# Fitting a nanobody to a plant glucosamine 6-phosphate N-acetyltransferase

An arginine projects from a helix of this plant glucosamine 6-phosphate N-acetyltransferase, and all three CDR loops of our starting nanobody gather around it. Beside the helix runs a strand with exposed backbone.

The target: MSKRKDTYKVVVIEDLDKGSIIATATLVVELKFIRGCSKCGHIEDVVVDSTYRGLRLGLRIIEALMKAAEEAGCYKVILDCSEENVPFYEKCGLIKKEVQCVRYL

The starting nanobody: QVQLQESGGGLVQAGGSLRLTCALSERSSSIDLLGWFRQPPGKEREFVASLYWSSGSPHYTDSVKGRFTISRDNAENTLYLQMNSLKTEDTAVYYCAALVLSVVSDGNFYIYWGQGTQVTVSS

Predicted starting complex, target first:
Amino acid sequence: MSKRKDTYKVVVIEDLDKGSIIATATLVVELKFIRGCSKCGHIEDVVVDSTYRGLRLGLRIIEALMKAAEEAGCYKVILDCSEENVPFYEKCGLIKKEVQCVRYL
Amino acid sequence: QVQLQESGGGLVQAGGSLRLTCALSERSSSIDLLGWFRQPPGKEREFVASLYWSSGSPHYTDSVKGRFTISRDNAENTLYLQMNSLKTEDTAVYYCAALVLSVVSDGNFYIYWGQGTQVTVSS
């Protein structure tokens, strides 16, 4: 059985005066092997410099990743966040659904 | 590449009005958001107002709501900030900023800044 590649899409926001990256997020596209080889998007590593609030950088970067996931054929996009960040992601059109269970190795 | 040029700054007494203008270059086809920031003396640059370029939907920092109005003229490729009821606390260098999505080249966002225009509000 051939192994399918994960797809990583990194979106950044660069401030051209400073020449620095001030926001970033990653989309990871998981190819599922069960029935139909569907795709699930995972948003990871969201970082936004708060001194740029008002440009809605978090919202814009999440919307860009949602569009990329849609174009890649993902049937859903998921992420994990703290309870404090749930309202932000709800503004982005996500809903609180389940909880993450983790075991550190 | 987007170029931004502010104008309309100056000296004004408290309670007065100014209108800032930001002219955008003709190559600005991928603009997502436009905004005004300001840098008061000895302080960090802070958000004032922004709008989505496509819809014109505005957003303001609390301290300027009801006094400042952000608007645009698509035909003139121009962003405005109408500042009324000015206070000494509004003294700052005002910067125009554009958030641009570079879909064609790399799919990243870039923030372009103007040179700034000085606004001084005297009591």
């Amino acid at each position: 059985m051939s192994k399918r590649k994960d797809t990583y899409k990194v979106v950044v926001i660069e401030d051209l005066d400073k020449g620095s990256i001030i926001a970033t997020a990653t989309l990871v596209v998981e190819l599922k092997f069960i029935r139909g080889c569907s795709k699930c998007g995972h948003i990871e590593d969201v970082v936004v410099d708060s001194t740029y609030r008002g440009l809605r950088l978090g919202l814009r970067i999440i919307e860009a990743l949602m569009k990329a996931a849609e174009e890649a054929g993902c049937y859903k996009v998921i992420l994990d966040c703290s309870e404090e960040n749930v309202p932000f992601y709800e503004k982005c059109g996500l809903i609180k659904k389940e909880v993450q269970c983790v075991r550190y190795l | 590449q987007v170029q931004l040029q502010e104008s309309g700054g100056g000296l004004v007494q408290a309670g007065g009005s100014l209108r800032l203008t930001c002219a955008l270059s003709e190559r600005s086809s991928s603009i997502d958001l436009l905004g005004w920031f300001r840098q008061p003396p000895g302080k960090e640059r802070e958000f004032v107002a922004s709008l989505y370029w496509s819809s014109g939907s505005p957003h303001y920092t609390d301290s300027v709501k009801g006094r400042f109005t952000i608007s645009r003229d698509n035909a003139e490729n121009t962003l405005y900030l109408q500042m009324n009821s000015l206070k000494t606390e509004d003294t700052a260098v005002y910067y125009c900023a554009a958030l641009v999505l570079s879909v064609v080249s790399d799919g990243n966002f870039y923030i372009y800044w103007g040179q700034g225009t000085q606004v001084t509000v005297s009591s």

That arginine is the target's R60. The nanobody's CDR3 hydrogen-bonds along the strand from V12 to the loop residue L16, while its CDR2 and framework cover the target's G54, L55 and R56. Numbering is sequential along each chain and follows no antibody scheme.

Every structure and binding effect here is a computational prediction, with nothing measured. Each candidate carries substitutions in the nanobody and is compared with the reference, the best design so far. Substitutions carry forward only when the candidate beats it.

## L33W and I111Y

L33 in CDR1 rests against the target's L55 and R60. I111 in CDR3 meets the target's I13, Y52 and L55 and bonds through its backbone to E14 and L16. Which way does predicted binding move when both become aromatic?

Sharply downward. No reliable complex emerges. Both positions face L55, so crowding is plausible, though either substitution could be responsible.

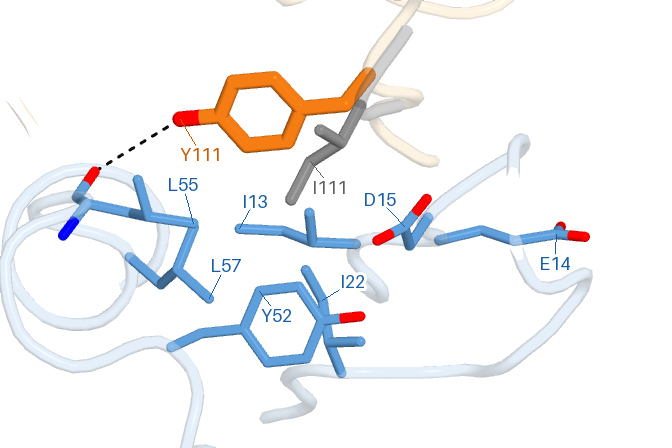
I111Y near the target's I13, Y52 and L55, with the old side chain gray, the new one orange and target residues blue. Dashes in these pictures mark polar contacts in a single prediction; the text goes by what most predictions agree on, which may be fewer bonds.

## S50Y and Y112G

S50 in CDR2 hydrogen-bonds to the backbone of the target's G54, and Y112 in CDR3 lies against the target's L16. Which is predicted to bind more strongly, candidate or reference?

The reference, by far. The candidate cannot be placed with confidence. Tyrosine may be too large for the serine's spot, while glycine removes a side chain and may loosen CDR3.

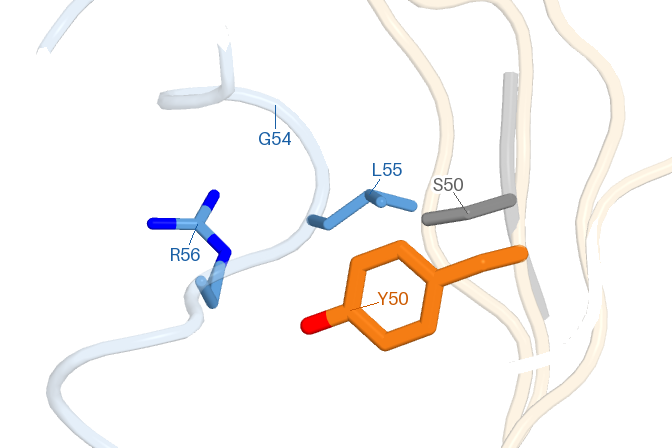
S50Y beside the target's G54, L55 and R56.

## S50E and F109Y

Along with S50, this changes F109, the CDR3 ring lying among the target's V11, I13, R60 and A64. True or false: the pair weakens predicted binding?

True, and severely, leaving no trustworthy binding arrangement. Glutamate cannot donate serine's hydrogen bond, and tyrosine brings a hydroxyl into largely nonpolar surroundings. Either could be costly.

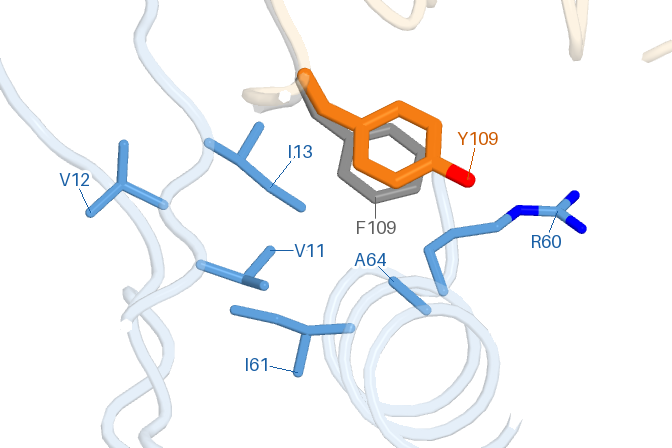
F109Y among the target's V11, I13, R60 and A64.

## S50V and F109L

Now aliphatic side chains replace the serine bonded to the target's G54 and the ring between its strand and helix. Is the binder improved?

It appears not; predicted binding worsens. V50 only grazes the target's G54 and L55, although the nanobody's Y52 picks up a bond to G54. L109 keeps its backbone bonds but no longer reaches the target's V11 or A64, suggesting an underfilled groove.

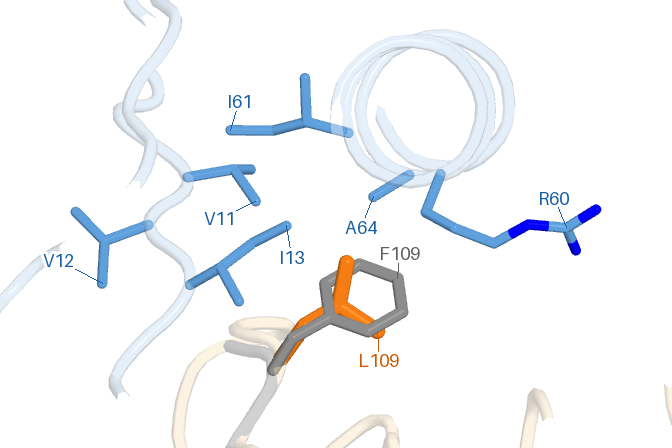
F109L with the target's V11, I13, R60 and A64.

## D32Q and G107L

D32 in CDR1 forms a salt bridge with the target's R60, while G107 in CDR3 hardly reaches the target's V11. Suppose we claim these substitutions impair recognition. True?

Not true; recognition is predicted to improve, and this candidate becomes the reference. The salt bridge goes, but L107 settles against the target's K9, V10, V11 and A64 and makes a backbone bond to V12. The added hydrophobic contact and strand pairing probably explain the gain, though neither substitution is tested alone.

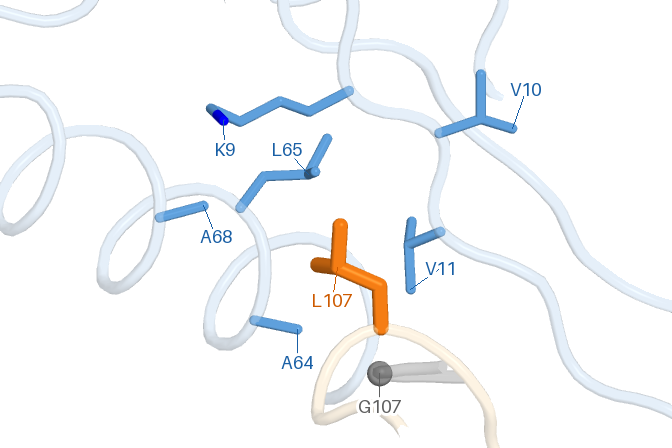
G107L near the target's K9, V10, V11 and A64.

## I111L

In the new reference, I111 touches the target's I13, I22 and Y52. Leucine is the same size but branches farther from the backbone. Where does predicted binding go?

Upward, and L111 carries forward. Its backbone bonds to the target's E14 and L16 persist, while it now lies against the target's D15, Y52 and L55. With size and hydrophobicity essentially unchanged, shape is the likely advantage.

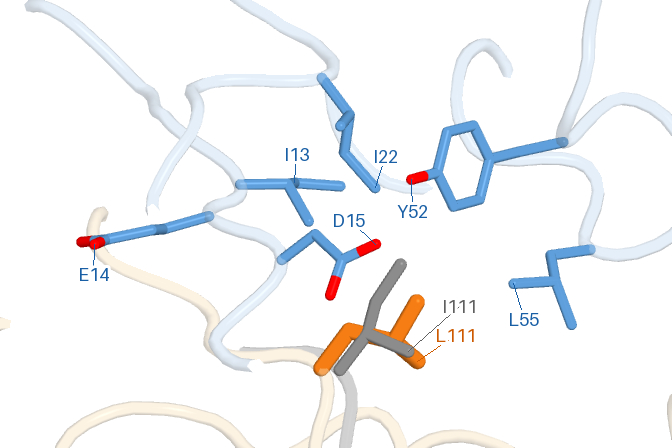
I111L among the target's I13, D15, I22, Y52 and L55.

## Y52R

The nanobody's own Y52, in CDR2, leans on the target's R56 and R60. Does the arginine candidate or the reference rank higher?

Neither; they look equivalent in the prediction, so tyrosine stays. R52 forms a salt bridge with the target's E63 but sits near the like-charged R60, and the nanobody's S50 loses its bond to G54. These effects may cancel.

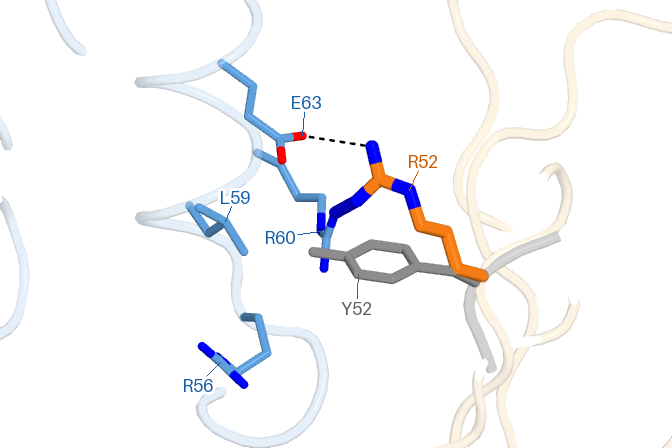
Y52R with the target's R56, R60 and E63.

## Y110T and L111I

Y110 in CDR3 covers the target's E14 and L16, while L111, which touches the target's D15, Y52 and L55, reverts to isoleucine. True or false: this makes a weaker binder?

True, much weaker by prediction, with no dependable complex. Isoleucine worked in earlier designs, so the reversion alone seems an insufficient explanation. Threonine may cover too little of L16, or suit its new neighbor poorly.

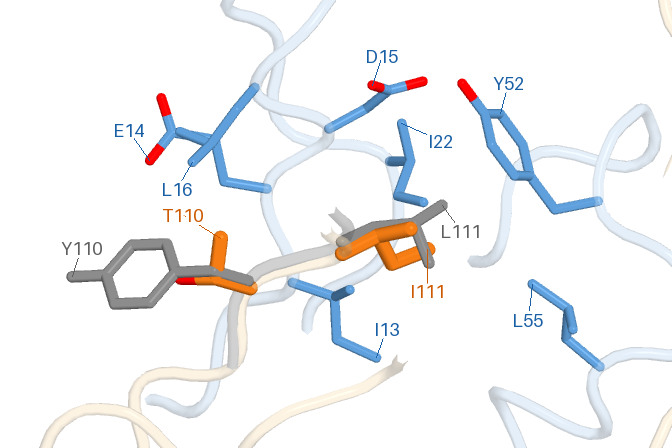
L111I and Y110T along the target's I13 to L16.

## Y110F and L111Y

Here Y110, over the target's E14 and L16, loses its hydroxyl, and L111, against the target's L55, gains a ring. Does that help?

It appears not; predicted binding falls steeply and the placement is uncertain. Both candidates carrying Y111 have behaved this way, hinting at too little room there, although each had another substitution.

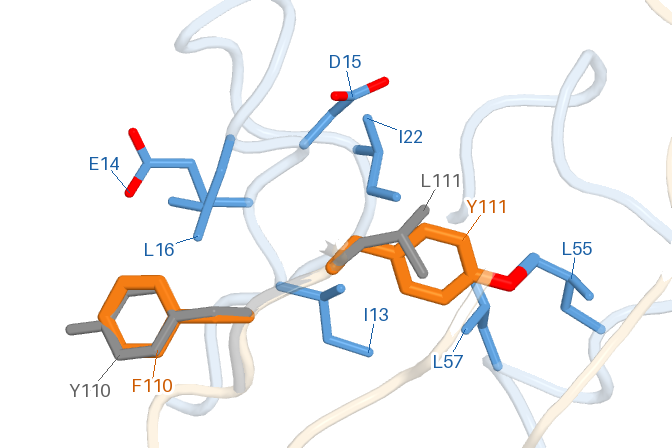
L111Y and Y110F near the target's I13, E14, L16 and L55.

## L33R and L99R

L33 now touches the target's L55, and L99 in CDR3 touches the target's I13. Is it true that arginines here would impair recognition?

Yes, predicted recognition is badly impaired, and no convincing complex forms. Positive charges on a hydrophobic patch bordered by the target's R56 and R60 probably face both desolvation costs and repulsion.

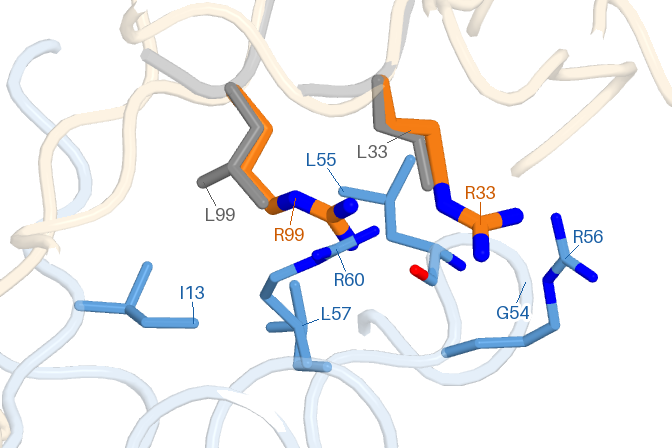
L99R and L33R, overlaid on the reference's pose, near the target's I13, L55, R56 and R60.

## L33I and S57D

L33 contacts the target's L55, and S57 in CDR2 just brushes the target's R56. In which direction does the pair move predicted binding?

Upward, giving a new reference with both substitutions. I33 still rests on L55, and D57 still only skims R56, so the contacts do not explain the gain. A subtler fit or longer-range charge attraction is possible.

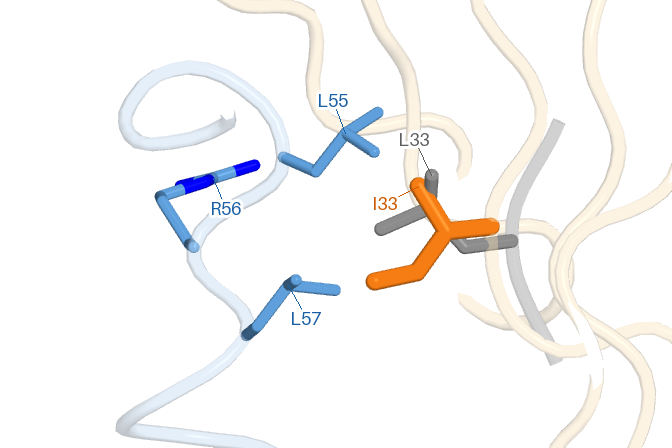
L33I beside the target's L55, R56 and L57.

## S50F and Y112M

S50 still bonds to the target's G54, and Y112 still lies on the target's L16. How does this hydrophobic pair rank against the reference?

The reference is predicted to bind more strongly. M112 keeps the L16 contact, and F50 spreads over the target's G54, L55 and R56. However, the serine's bond disappears, the nanobody's I33 leaves L55, and its Q32 loses a hydrogen bond to R60. The ring may be displacing its neighbors.

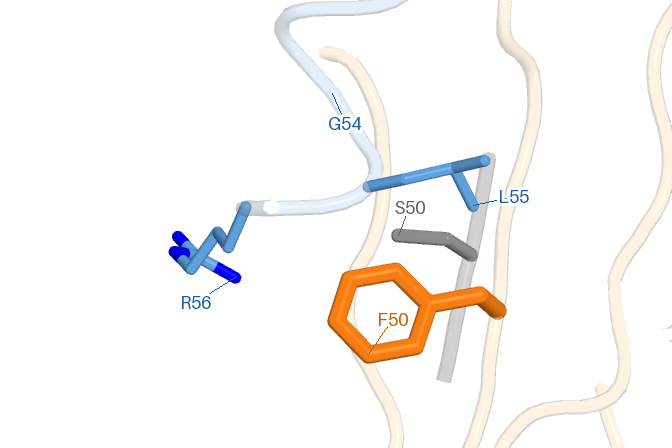
S50F against the target's G54, L55 and R56.

## L107G and N108D

L107 spans the target's K9, V10, V11 and A64, while its neighbor N108 has little contact with the target's V12. True or false: the modelled binder gets weaker?

True. D108 hydrogen-bonds to the V12 backbone, but G107 gives up the leucine's packing and its backbone bond. This supports the idea that leucine drove the earlier gain.

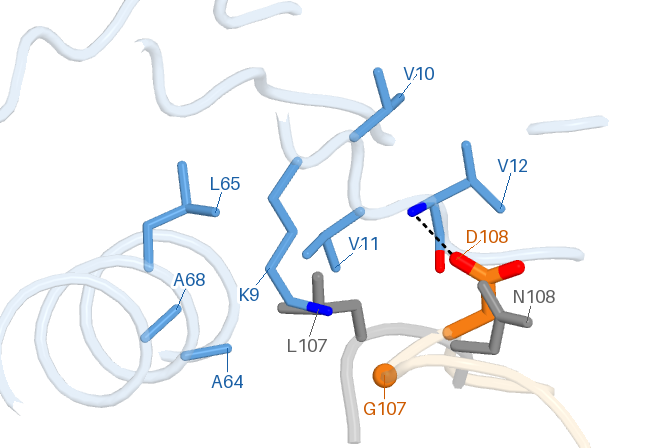
L107G and N108D along the target's K9 to V12, near A64.

## Y110H

Y110 lies across the target's E14 and L16. Is the binder improved by a smaller, more polar ring?

It appears not; predicted binding hardly changes, and tyrosine stays. H110 loses the E14 contact but keeps L16, suggesting that E14 packing is dispensable here.

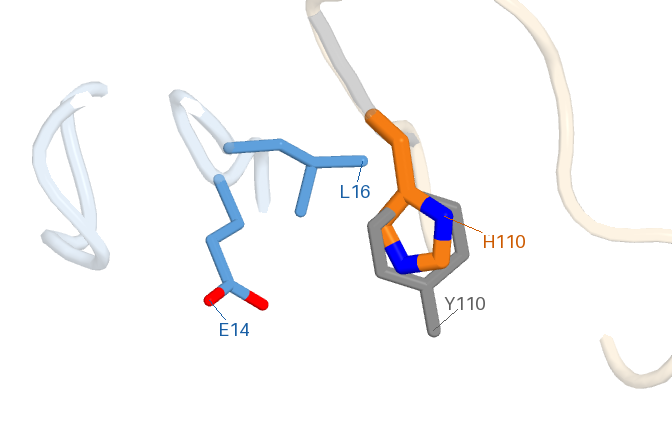
Y110H beside the target's E14 and L16.

## L107P and F109A

L107 and F109 both bridge the target's V11 and A64 and bond to the strand's backbone. Would these replacements impair recognition?

Yes, predicted recognition suffers greatly. P107 retains only the target's V11 and has no backbone NH to donate. A109 keeps its backbone bonds and touches I13 but loses V11, R60 and A64. Strand pairing seemingly needs side-chain packing alongside it.

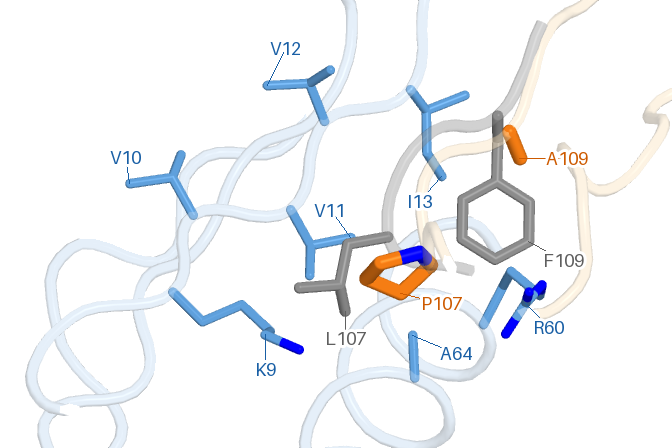
F109A and L107P near the target's V11, I13, R60 and A64.

## H59E and L107Y

H59 in CDR2 touches the target's G54, and L107 sits between the target's strand and A64. Which way does predicted binding shift?

Downward, despite attractive new contacts. E59 forms a salt bridge with the target's R56, and Y107 reaches the target's K67 and A68 and hydrogen-bonds to E71. Yet the backbone bond to V12 is lost, as is the nanobody's Q32 bond to R60. Tyrosine may pull CDR3 away from the strand, though E59 could also be responsible.

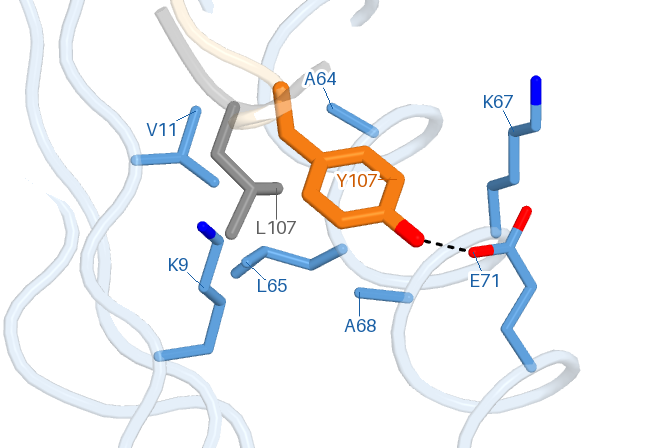
L107Y among the target's K9, V11, A64, K67, A68 and E71.

## D57Y and N108L

D57 and N108 sit at the fringe, just within reach of the target's R56 and V12, respectively. Which binds better, this candidate or the reference?

Neither; the predictions are about level, and the reference stays. L108 rests against V12, while Y57 remains marginal. Both positions seem tolerant, which casts doubt on charge attraction as the source of the gain with S57D.

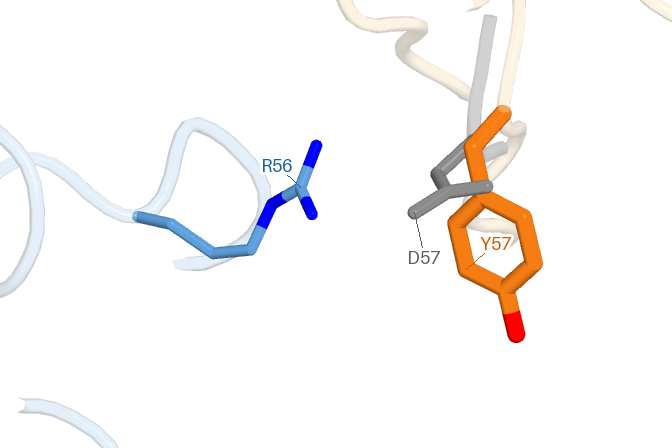
D57Y near the target's R56.

## I33T

I33 sits against the target's L55. Threonine keeps the branching but is smaller and polar. True or false: predicted binding weakens?

True. T33 makes only glancing contact with the target's L55 and R60, and the nanobody's Q32 and F109 lose their interactions with R60. This lone substitution suggests that position 33 needs enough nonpolar bulk to reach L55.

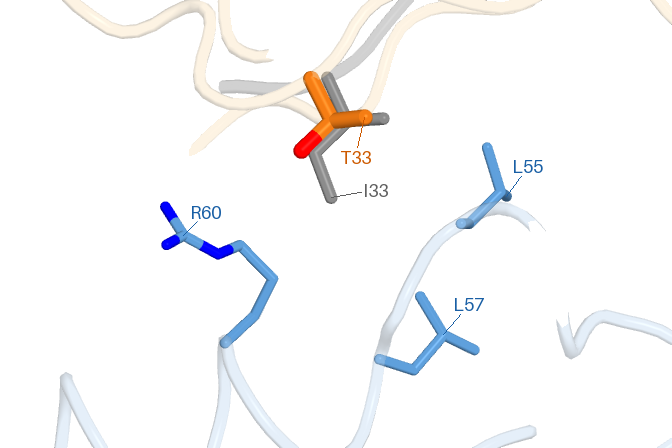
I33T with the target's L55, L57 and R60.

## L107P and Y110K

L107 packs along the target's K9 to V11 and bonds to V12, while Y110 covers the target's E14 and L16. Does this pair improve the binder?

It appears not; predicted binding worsens. K110 forms a salt bridge with E14 and keeps L16, but P107 scarcely meets V12. Losing the leucine's packing and backbone bond probably outweighs anything the salt bridge offers.

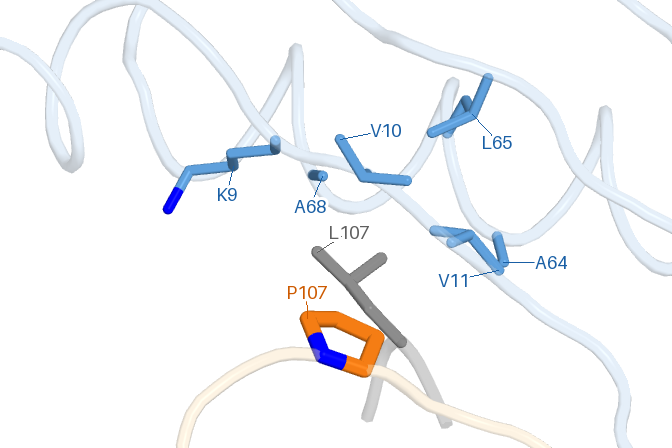
L107P near the target's K9, V10, V11 and A64.

## What this target wants

The best design carries D32Q, L33I, S57D, G107L and I111L. It is predicted to bind far better than the start, with a confidently modelled interface.

Its sequence: QVQLQESGGGLVQAGGSLRLTCALSERSSSIQILGWFRQPPGKEREFVASLYWSSGDPHYTDSVKGRFTISRDNAENTLYLQMNSLKTEDTAVYYCAALVLSVVSDLNFYLYWGQGTQVTVSS

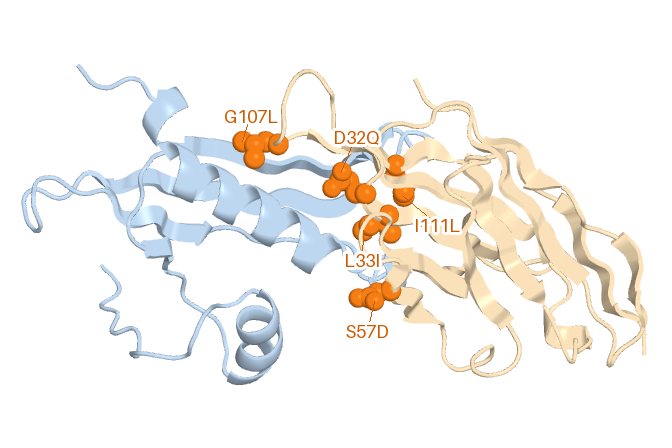
The whole final complex, with the target pale blue, the nanobody pale orange and side chains that differ from the start as orange spheres.

The predictions favor a CDR3 that pairs with the target's backbone at V12, E14 and L16 and backs those bonds with well-fitted hydrophobic side chains. That means leucine at 107 and phenylalanine at 109, between the target's strand and helix, and leucine at 111 against the target's Y52 and L55. Of these, only the choice at 111 is tested in isolation.

Around the target's G54 and L55, they favor an aliphatic residue such as isoleucine at nanobody position 33 and a small hydrogen-bond donor, serine, at 50. The nanobody's L99 and Y112 and its framework residues F37, R45, F47 and W113 complete the contact surface. Positions 52, 57, 108 and 110 show some latitude.

The predictions argue against threonine at 33 and, from paired substitutions, against replacing S50, L107 or F109, putting tyrosine at 111, or bringing tryptophan or arginine onto the patch around the target's L55. No candidate that adds a salt bridge beats its reference. In these models, the target rewards close nonpolar fit and intact backbone pairing.